# Substitutions in a nanobody against a cytochrome c domain

Target, a cytochrome c domain-containing protein: MRQLLASLAITLGAVGTVHADMQSDADAAAGKEKAQACAACHGPTGVGIGPIFPNLAGQHAPYLARQIIDIRDGDRAVPQMVGQLDDYTDQDAWNVAAWFASQEPVVGQADPDQQLLERGKELYRAGDLAKGVPACSACHSPNGGGIGSAGYPALSGQHAEYIVTSLQAFAAGDRSNDLNGMMSDIASRMSDEDMEAVGNYVQGLH

Starting nanobody: EVQLVESGGGVVQPGGSLRLSCVASRISISRDFMAWYRQTPGNQRDWLATITDKDEQYYADSVKGRFTVSRDNAKNTVYLQMNSLRPEDTALYYCRDPLRNYWGQGTLVTVSS

Predicted starting complex, target first:
Amino acid sequence: MRQLLASLAITLGAVGTVHADMQSDADAAAGKEKAQACAACHGPTGVGIGPIFPNLAGQHAPYLARQIIDIRDGDRAVPQMVGQLDDYTDQDAWNVAAWFASQEPVVGQADPDQQLLERGKELYRAGDLAKGVPACSACHSPNGGGIGSAGYPALSGQHAEYIVTSLQAFAAGDRSNDLNGMMSDIASRMSDEDMEAVGNYVQGLH
Amino acid sequence: EVQLVESGGGVVQPGGSLRLSCVASRISISRDFMAWYRQTPGNQRDWLATITDKDEQYYADSVKGRFTVSRDNAKNTVYLQMNSLRPEDTALYYCRDPLRNYWGQGTLVTVSS
């Protein structure tokens, strides 16, 4: 009995040590095949075909894999994607993430309205101390490239409408898959005008 | 409640043409994205084409140059014109409203001699 428990602990330890790094094991070619259906909305290379469909091209693989898993598991509600990820394994999510992460990032364009641009730049680079909104660049970097290892997505070139709807969803609690409520707390301090301004700014950021 | 009904499938010889229709009811497609997919037994649904709310068209590489997606807003209908059909185009063809995540029932296309 005691030998079996000790052997089971080592065996469970061996089972528990099956931790192939799914990112390092990711197969982008398999991901491309698995992601074929995504192209209806996200384009064949991850360039969203409309402003509510986010660009995935060049996004960080850890962020993409987490979003795929969270949407599959119901931790992020995306009505347009219901049923699309039902058969995905965790490795499928990392394979698809690797595929889109390897694609050429989108270079977008902001609305040239000077007041809108200046407000968006102010929010992105310095935040708003009076509202308690931190600088977006502190996590998403000055050029909007994000930090893949930290799970902070790239924002540069993303559709402004997607940014606005995402911030609104965080502020309302309709999206809550953010680490430690970080984006939810920040978004709750922003006005709709702030969200529009920063969404416009990052769409043209590169 | 919302229905997407595909029609126009059938049997055609290799090199032939078919035009599929998808009629939408209880929604207007005039400001909507519409997509075509196909499925063979035991496989995932493959995306073929999307037409945007601005009538921009996107195609999968496997059908580019052979298939054309179009829309008639007055008839609340989206079309897939399929030319130069090949045996590997044999499948059940679906239309989809990606914004609302609605699917049609499908129409069968068989390409054989």
């Amino acid at each position: 009995m005691r030998q079996l428990l000790a052997s089971l602990a080592i065996t469970l330890g061996a089972v528990g040590t099956v931790h192939a790094d799914m990112q390092s094991d990711a197969d982008a070619a398999a991901g491309k095949e698995k992601a074929q259906a995504c192209a209806a909305c996200h384009g064949p290379t991850g360039v969203g075909i409309g402003p509510i469909f986010p660009n995935l091209a060049g996004q960080h693989a850890p962020y993409l894999a987490r979003q795929i898993i969270d949407i599959r598991d119901g931790d992020r509600a995306v009505p347009q994607m219901v049923g699309q990820l039902d058969d995905y394994t965790d490795q499928d999510a990392w394979n698809v993430a690797a595929w889109f992460a390897s694609q050429e990032p989108v270079v977008g364009q902001a609305d040239p309205d000077q007041q809108l641009l200046e407000r968006g730049k102010e929010l992105y680079r310095a935040g708003d101390l009076a509202k308690g909104v931190p600088a977006c660049s502190a996590c998403h970097s000055p050029n909007g490239g994000g930090i893949g290892s930290a799970g902070y997505p790239a924002l540069s070139g993303q559709h402004a409408e997607y940014i606005v709807t995402s911030l609104q969803a965080f502020a309302a609690g309709d999206r809550s898959n953010d680490l430690n409520g970080m984006m939810s707390d920040i978004a709750s301090r922003m006005s709709d005008e702030d969200m529009e301004a920063v969404g416009n700014y990052v769409q043209g950021l590169h | 409640e919302v229905q997407l009904v595909e029609s126009g499938g059938g049997v055609v010889q290799p090199g032939g043409s078919l035009r599929l229709s998808c009629v939408a009811s209880r929604i207007s497609i005039s400001r909507d994205f519409m997509a075509w997919y196909r499925q063979t037994p035991g496989n995932q649904r493959d995306w073929l084409a999307t037409i945007t709310d601005k009538d921009e068209q996107y195609y999968a590489d496997s059908v580019k140059g052979r298939f054309t997606v179009s829309r008639d807003n007055a008839k609340n209908t989206v079309y897939l014109q399929m030319n130069s059909l090949r045996p590997e185009d044999t499948a059940l063809y679906y239309c989809r409203d990606p914004l609302r995540n609605y699917w049609g029932q499908g129409t069968l296309v068989t390409v054989s001699s």

The target site combines helical residues, including A39, A40, C41 and Q80, with loops carrying P44, I49, I52 and F53. Nanobody numbering is sequential, not an antibody scheme. All complexes here are modeled, and every binding outcome is a prediction drawn from them, not a measurement.

## Step 1

Problem: Binder T52 grazes target I49, Y58 packs against it, R96 hydrogen-bonds to the target's Q80 backbone, and L99 rests on target I52 and F53. What follows from T52I, Y58L, R96S and L99Y?

Solution: Predicted binding is greatly reduced, with no reliable pose. Serine may be too short to replace arginine's hydrogen bond. The starting design remains the running best.

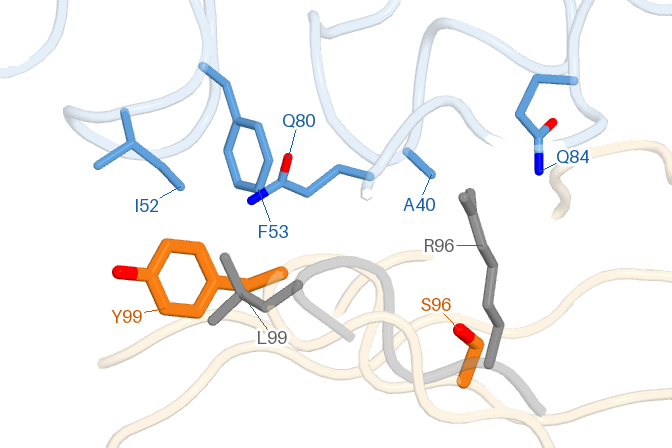
L99Y and R96S near target I52, F53 and Q80, with old side chains gray, new ones orange and target residues blue. In every panel, a dashed line is a polar contact in that particular model; the description keeps to bonds found in a majority of the models.

## Step 2

Problem: Binder F33 covers target I49, G50 and F53, while N101 contacts target Q80 and hydrogen-bonds to the V82 backbone. How do F33K, Y58F, L99Y and N101E fare?

Solution: They come out far behind in the prediction, without a dependable complex. Lysine plausibly suits the nonpolar patch poorly.

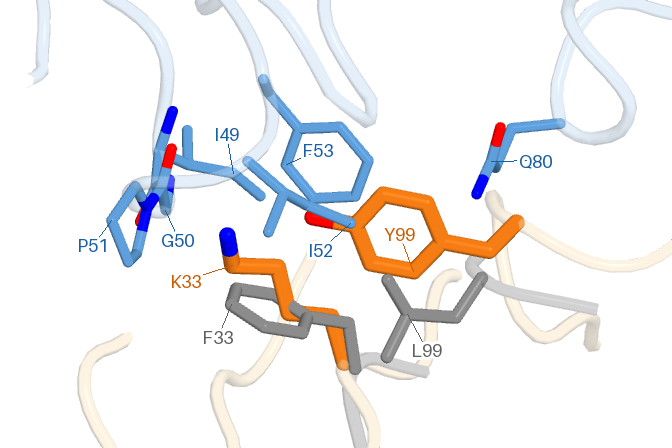
F33K and L99Y, laid onto the earlier pose, near target I49, I52 and F53.

## Step 3

Problem: In the binder's CDR3, P98 sits against target C41, and L99 against target I52 and F53. What do P98Y and L99V do?

Solution: The pair is predicted to diminish binding sharply, leaving the pose uncertain. Tyrosine may crowd C41, or valine may fall short of leucine's partners.

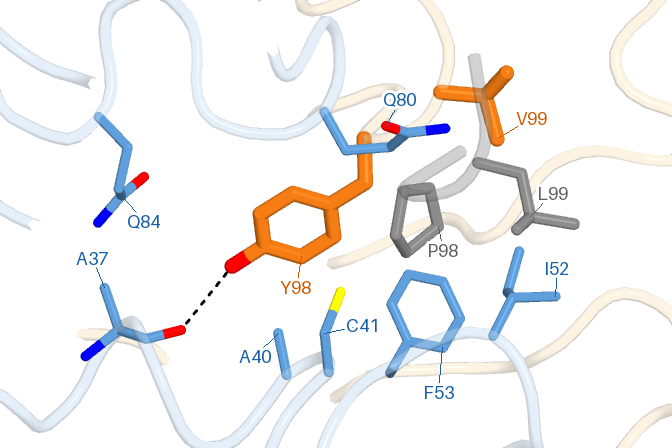
P98Y and L99V near target C41, I52 and F53.

## Step 4

Problem: In CDR2, binder T52 skims target I49 and Y58 leans on it. What happens with T52V and Y58K?

Solution: Predicted binding falls steeply, and no convincing placement emerges. Valine gives up a hydroxyl and lysine brings charge beside a hydrocarbon side chain; either could matter.

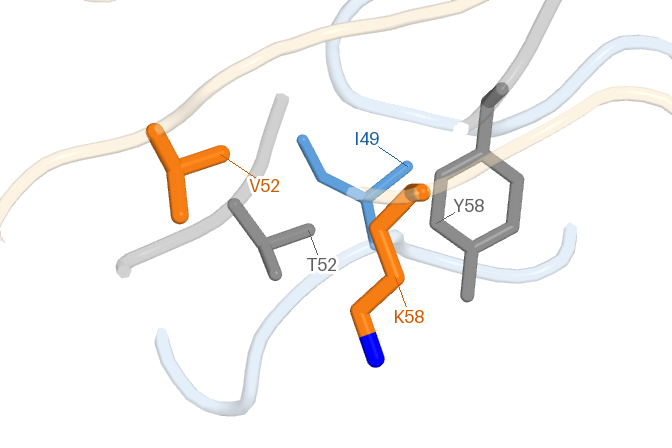
Y58K and T52V beside target I49.

## Step 5

Problem: The rings of binder F33 and Y58 both meet target I49. What is the effect of F33W and Y58P?

Solution: This variant finishes far behind in the prediction and cannot be placed confidently. Tryptophan may be too bulky, and proline could distort the strand carrying position 58.

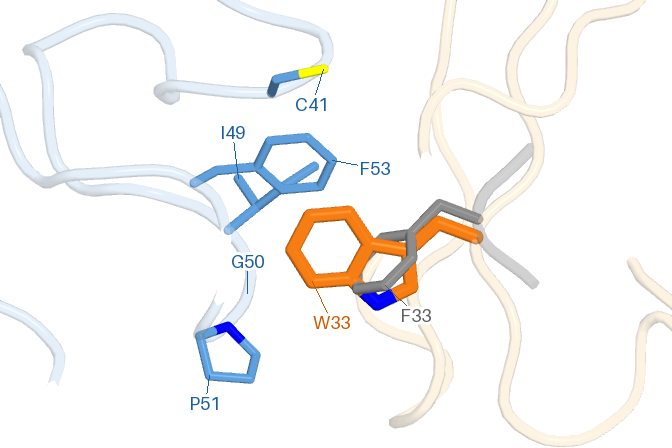
F33W near target I49, G50 and F53.

## Step 6

Problem: Binder F33 and L99 share target F53 as a packing partner. How does the design respond to F33R and L99F?

Solution: Predicted binding is heavily reduced, with no trustworthy pose. Arginine, like lysine earlier, would put charge on a hydrophobic surface.

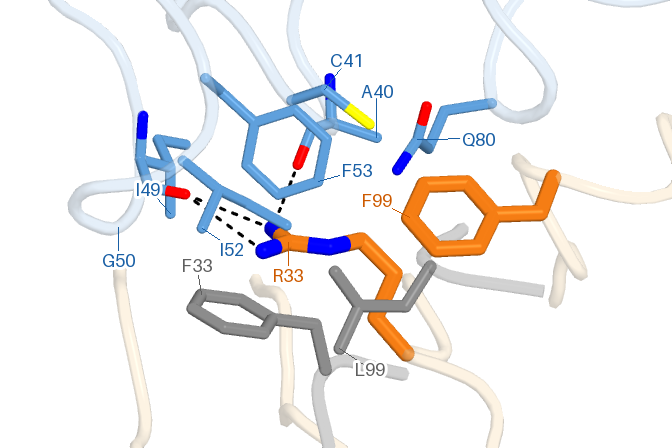
F33R and L99F near target I49, I52 and F53.

## Step 7

Problem: Binder F33 touches target I49, G50 and F53, and L99 touches target I52 and F53. What about F33Y with L99F?

Solution: Predicted binding is reduced, though less severely. Y33 keeps I49 and F53 but loses G50. F99 keeps F53 and trades I52 for Q80, while binder W47 gains target P44. A flat ring may fit beside I52 less well than leucine does. Since step 6 shares L99F, the comparison suggests position 33 tolerates tyrosine better than arginine.

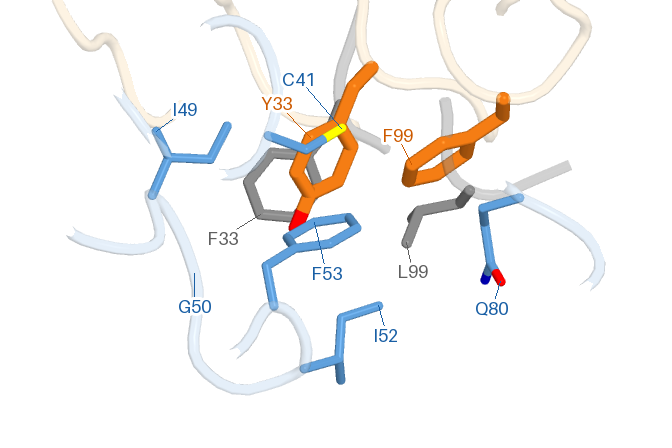
F33Y and L99F near target I49, I52, F53 and Q80.

## Step 8

Problem: Binder F33 and Y58 contact target I49, while R96 and N101 bond to the target backbone at Q80 and V82. Where do F33Y, Y58L, R96T and N101H leave the design?

Solution: It lands far behind in the prediction, its pose unresolved. Disturbing both backbone hydrogen bonds may be costly. The starting design is still the running best.

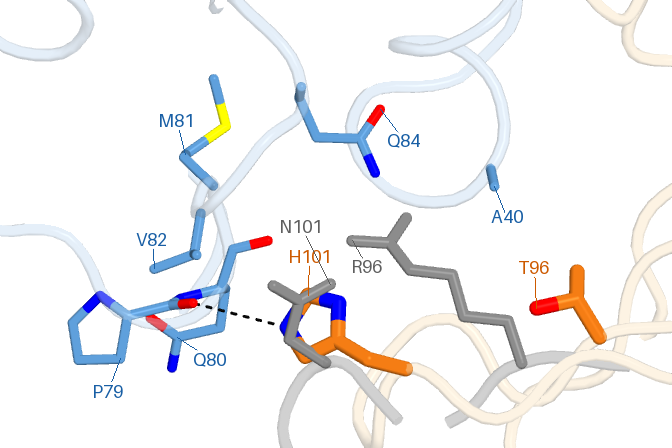
N101H and R96T near target P79, Q80 and V82.

## Step 9

Problem: Binder T52 grazes target I49, D55 has no persistent contact, Y58 packs against I49, and P98 meets target C41. What results from T52N, D55G, Y58I and P98L?

Solution: Predicted binding is improved, and all four substitutions enter the running best. N52 hydrogen-bonds to the I49 backbone, and L98 covers target A40 as well as C41. G55 stays out of steady contact, while I58 only brushes target A39, A40, G43, P44 and I49.

Elsewhere, binder L99's backbone bonds to target Q80, and binder Q44 to target D87. Binder Y37 loses its contacts with target A37, and W47 its bond to target Q36. Asparagine's amide and leucine's added nonpolar surface plausibly help, but no substitution can be credited alone.

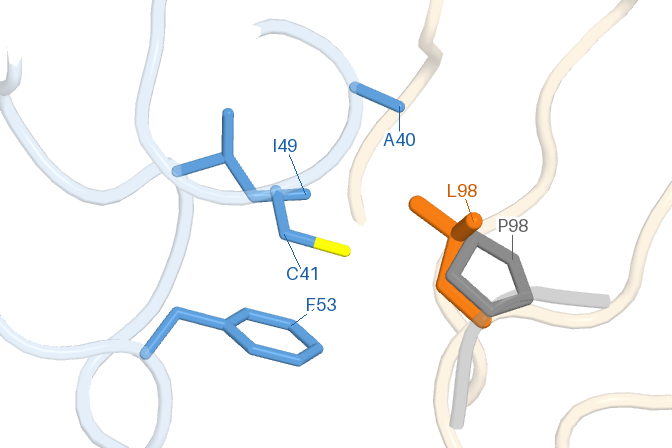
P98L near target A40 and C41.

## Step 10

Problem: Binder I58 lightly touches the target around P44, R96 bonds to target Q80, L98 covers target A40 and C41, and L99 meets target I52, F53 and Q80. How do I58V, R96Y, L98T and L99Y compare?

Solution: They are predicted to diminish binding greatly, and no pose is secure. Threonine offers less nonpolar surface, and tyrosine may not reproduce arginine's bond.

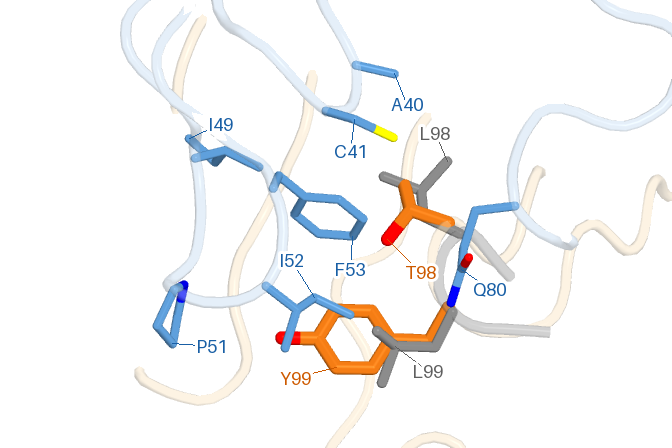
L98T and L99Y near target C41, I52 and F53.

## Step 11

Problem: Binder F33, L98 and L99 cover the target patch formed by C41, I49, I52 and F53, with I58 at its edge. What comes of F33L, I58G, L98M and L99T?

Solution: Predicted binding drops far below the running best, with no credible complex. Glycine and threonine remove hydrocarbon, which may loosen the packing.

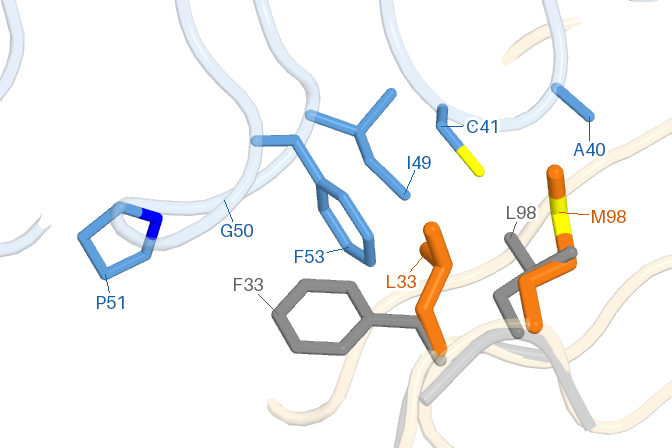
L98M and F33L, overlaid on the earlier pose, near target C41, I49 and F53.

## Step 12

Problem: Binder N52 bonds to the target's I49 backbone, near the packing residues F33, L98 and L99. What do F33M, N52D, L98K and L99T bring?

Solution: The prediction puts them far behind and leaves the placement in doubt. Aspartate lacks asparagine's hydrogen-bond donor, and lysine could bury a charge near target C41.

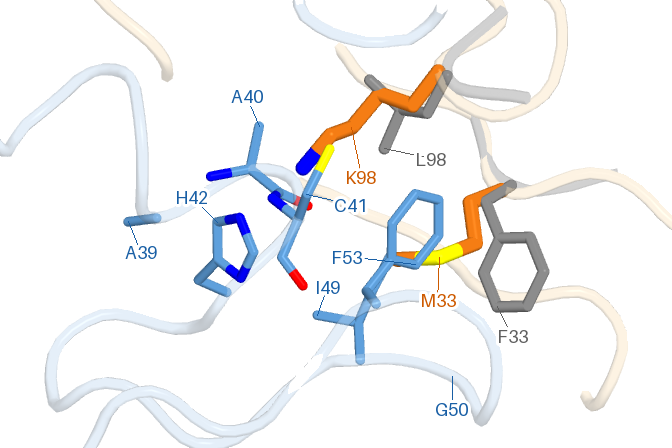
L98K and F33M, overlaid on the earlier pose, near target C41, I49 and F53.

## Step 13

Problem: Binder T50, N52 and N101 bond to the target backbone at A40, I49 and P79/V82, respectively, while L99 packs against target I52 and F53. What follows from T50R, N52D, L99Y and N101D?

Solution: Predicted binding is much reduced, without a reliable pose. Aspartates cannot normally donate to backbone carbonyls, and arginine may not fit threonine's space. The step 9 design stands.

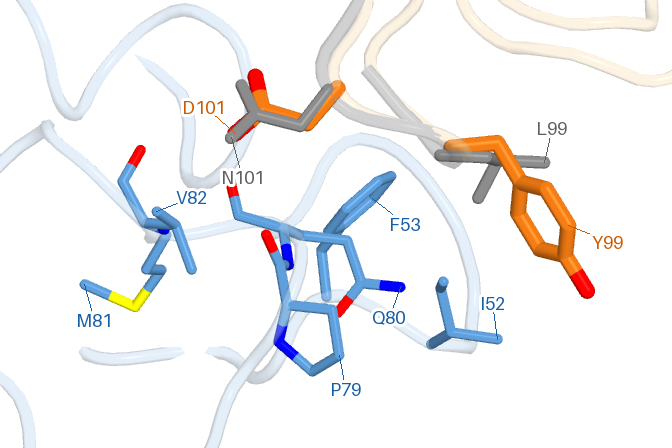
L99Y and N101D, laid onto the earlier pose, near target F53, P79 and V82.

## Step 14

Problem: Binder F33 covers target I49, G50 and F53. L99 contacts target I52 and F53 and bonds through its backbone to Q80. How do F33I and L99I fare?

Solution: The pair is predicted to boost binding and joins the running best. I33 retains I49 and F53 but releases G50, and I99 preserves leucine's contacts. Binder N52 now also packs against I49, and L98 trades target A40 for F53. Binder Q44 loses its bond to target D87, and N101 its packing against Q80. Compact isoleucines may let their neighbors settle closer, though neither is tested alone.

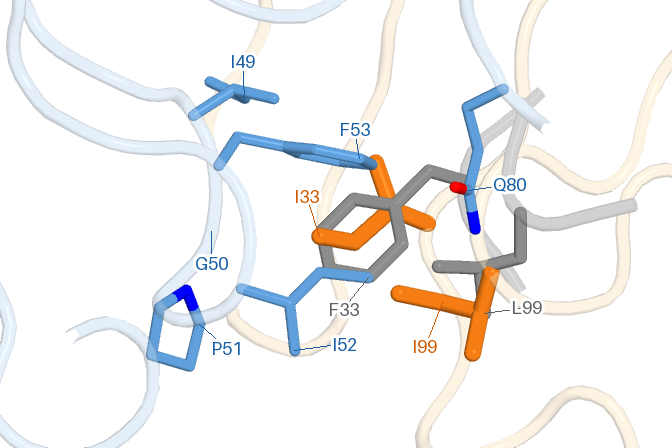
L99I and F33I near target I49, I52 and F53.

## Step 15

Problem: Binder E56 skims target I49, and I58 now packs against target P44 and I49. What is the effect of E56I and I58W?

Solution: The variant comes out far behind in the prediction. I56 makes no lasting contact, while W58 keeps P44 and I49. Binder I33 loses target F53, and N52 loses both its bond and its packing with I49. Tryptophan's bulk may displace these neighbors, though E56I could contribute.

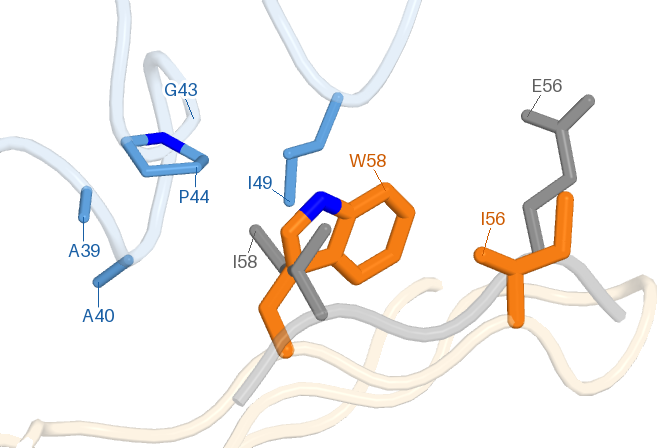
I58W and E56I near target P44 and I49.

## What this target wants

The step 14 design is best overall, carrying F33I, T52N, D55G, Y58I, P98L and L99I. Its predicted binding is greatly improved over the start, with moderate confidence in the modeled interface.

Final nanobody: EVQLVESGGGVVQPGGSLRLSCVASRISISRDIMAWYRQTPGNQRDWLATINDKGEQIYADSVKGRFTVSRDNAKNTVYLQMNSLRPEDTALYYCRDLIRNYWGQGTLVTVSS

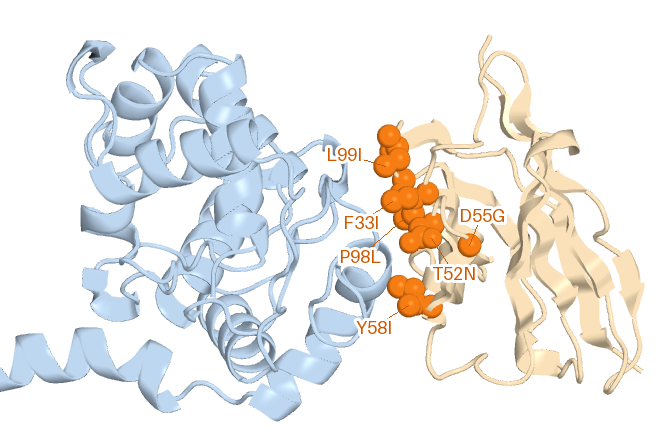
The final complex, with target pale blue, binder pale orange and side chains differing from the start as orange spheres.

The predictions favor branched aliphatic side chains on the target's nonpolar patch: binder I33 on I49 and F53, I58 on P44 and I49, L98 on C41 and F53, and I99 on I52 and F53. Framework W47 covers target A39 and A40. Around this packing, they favor polar side chains that bond to the target backbone: binder T50 to A40, N52 to I49 and R96 to Q80.

They disfavor variants with charge at binder positions 33, 52, 58 or 98, tryptophan at 33 or 58, aromatic rings at 98 or 99, or a replacement for R96. Hydrophobicity alone does not suffice, since variants with leucine at 33 or 58, or valine at 99, also fall behind. Because every step combines substitutions, these preferences remain inferences.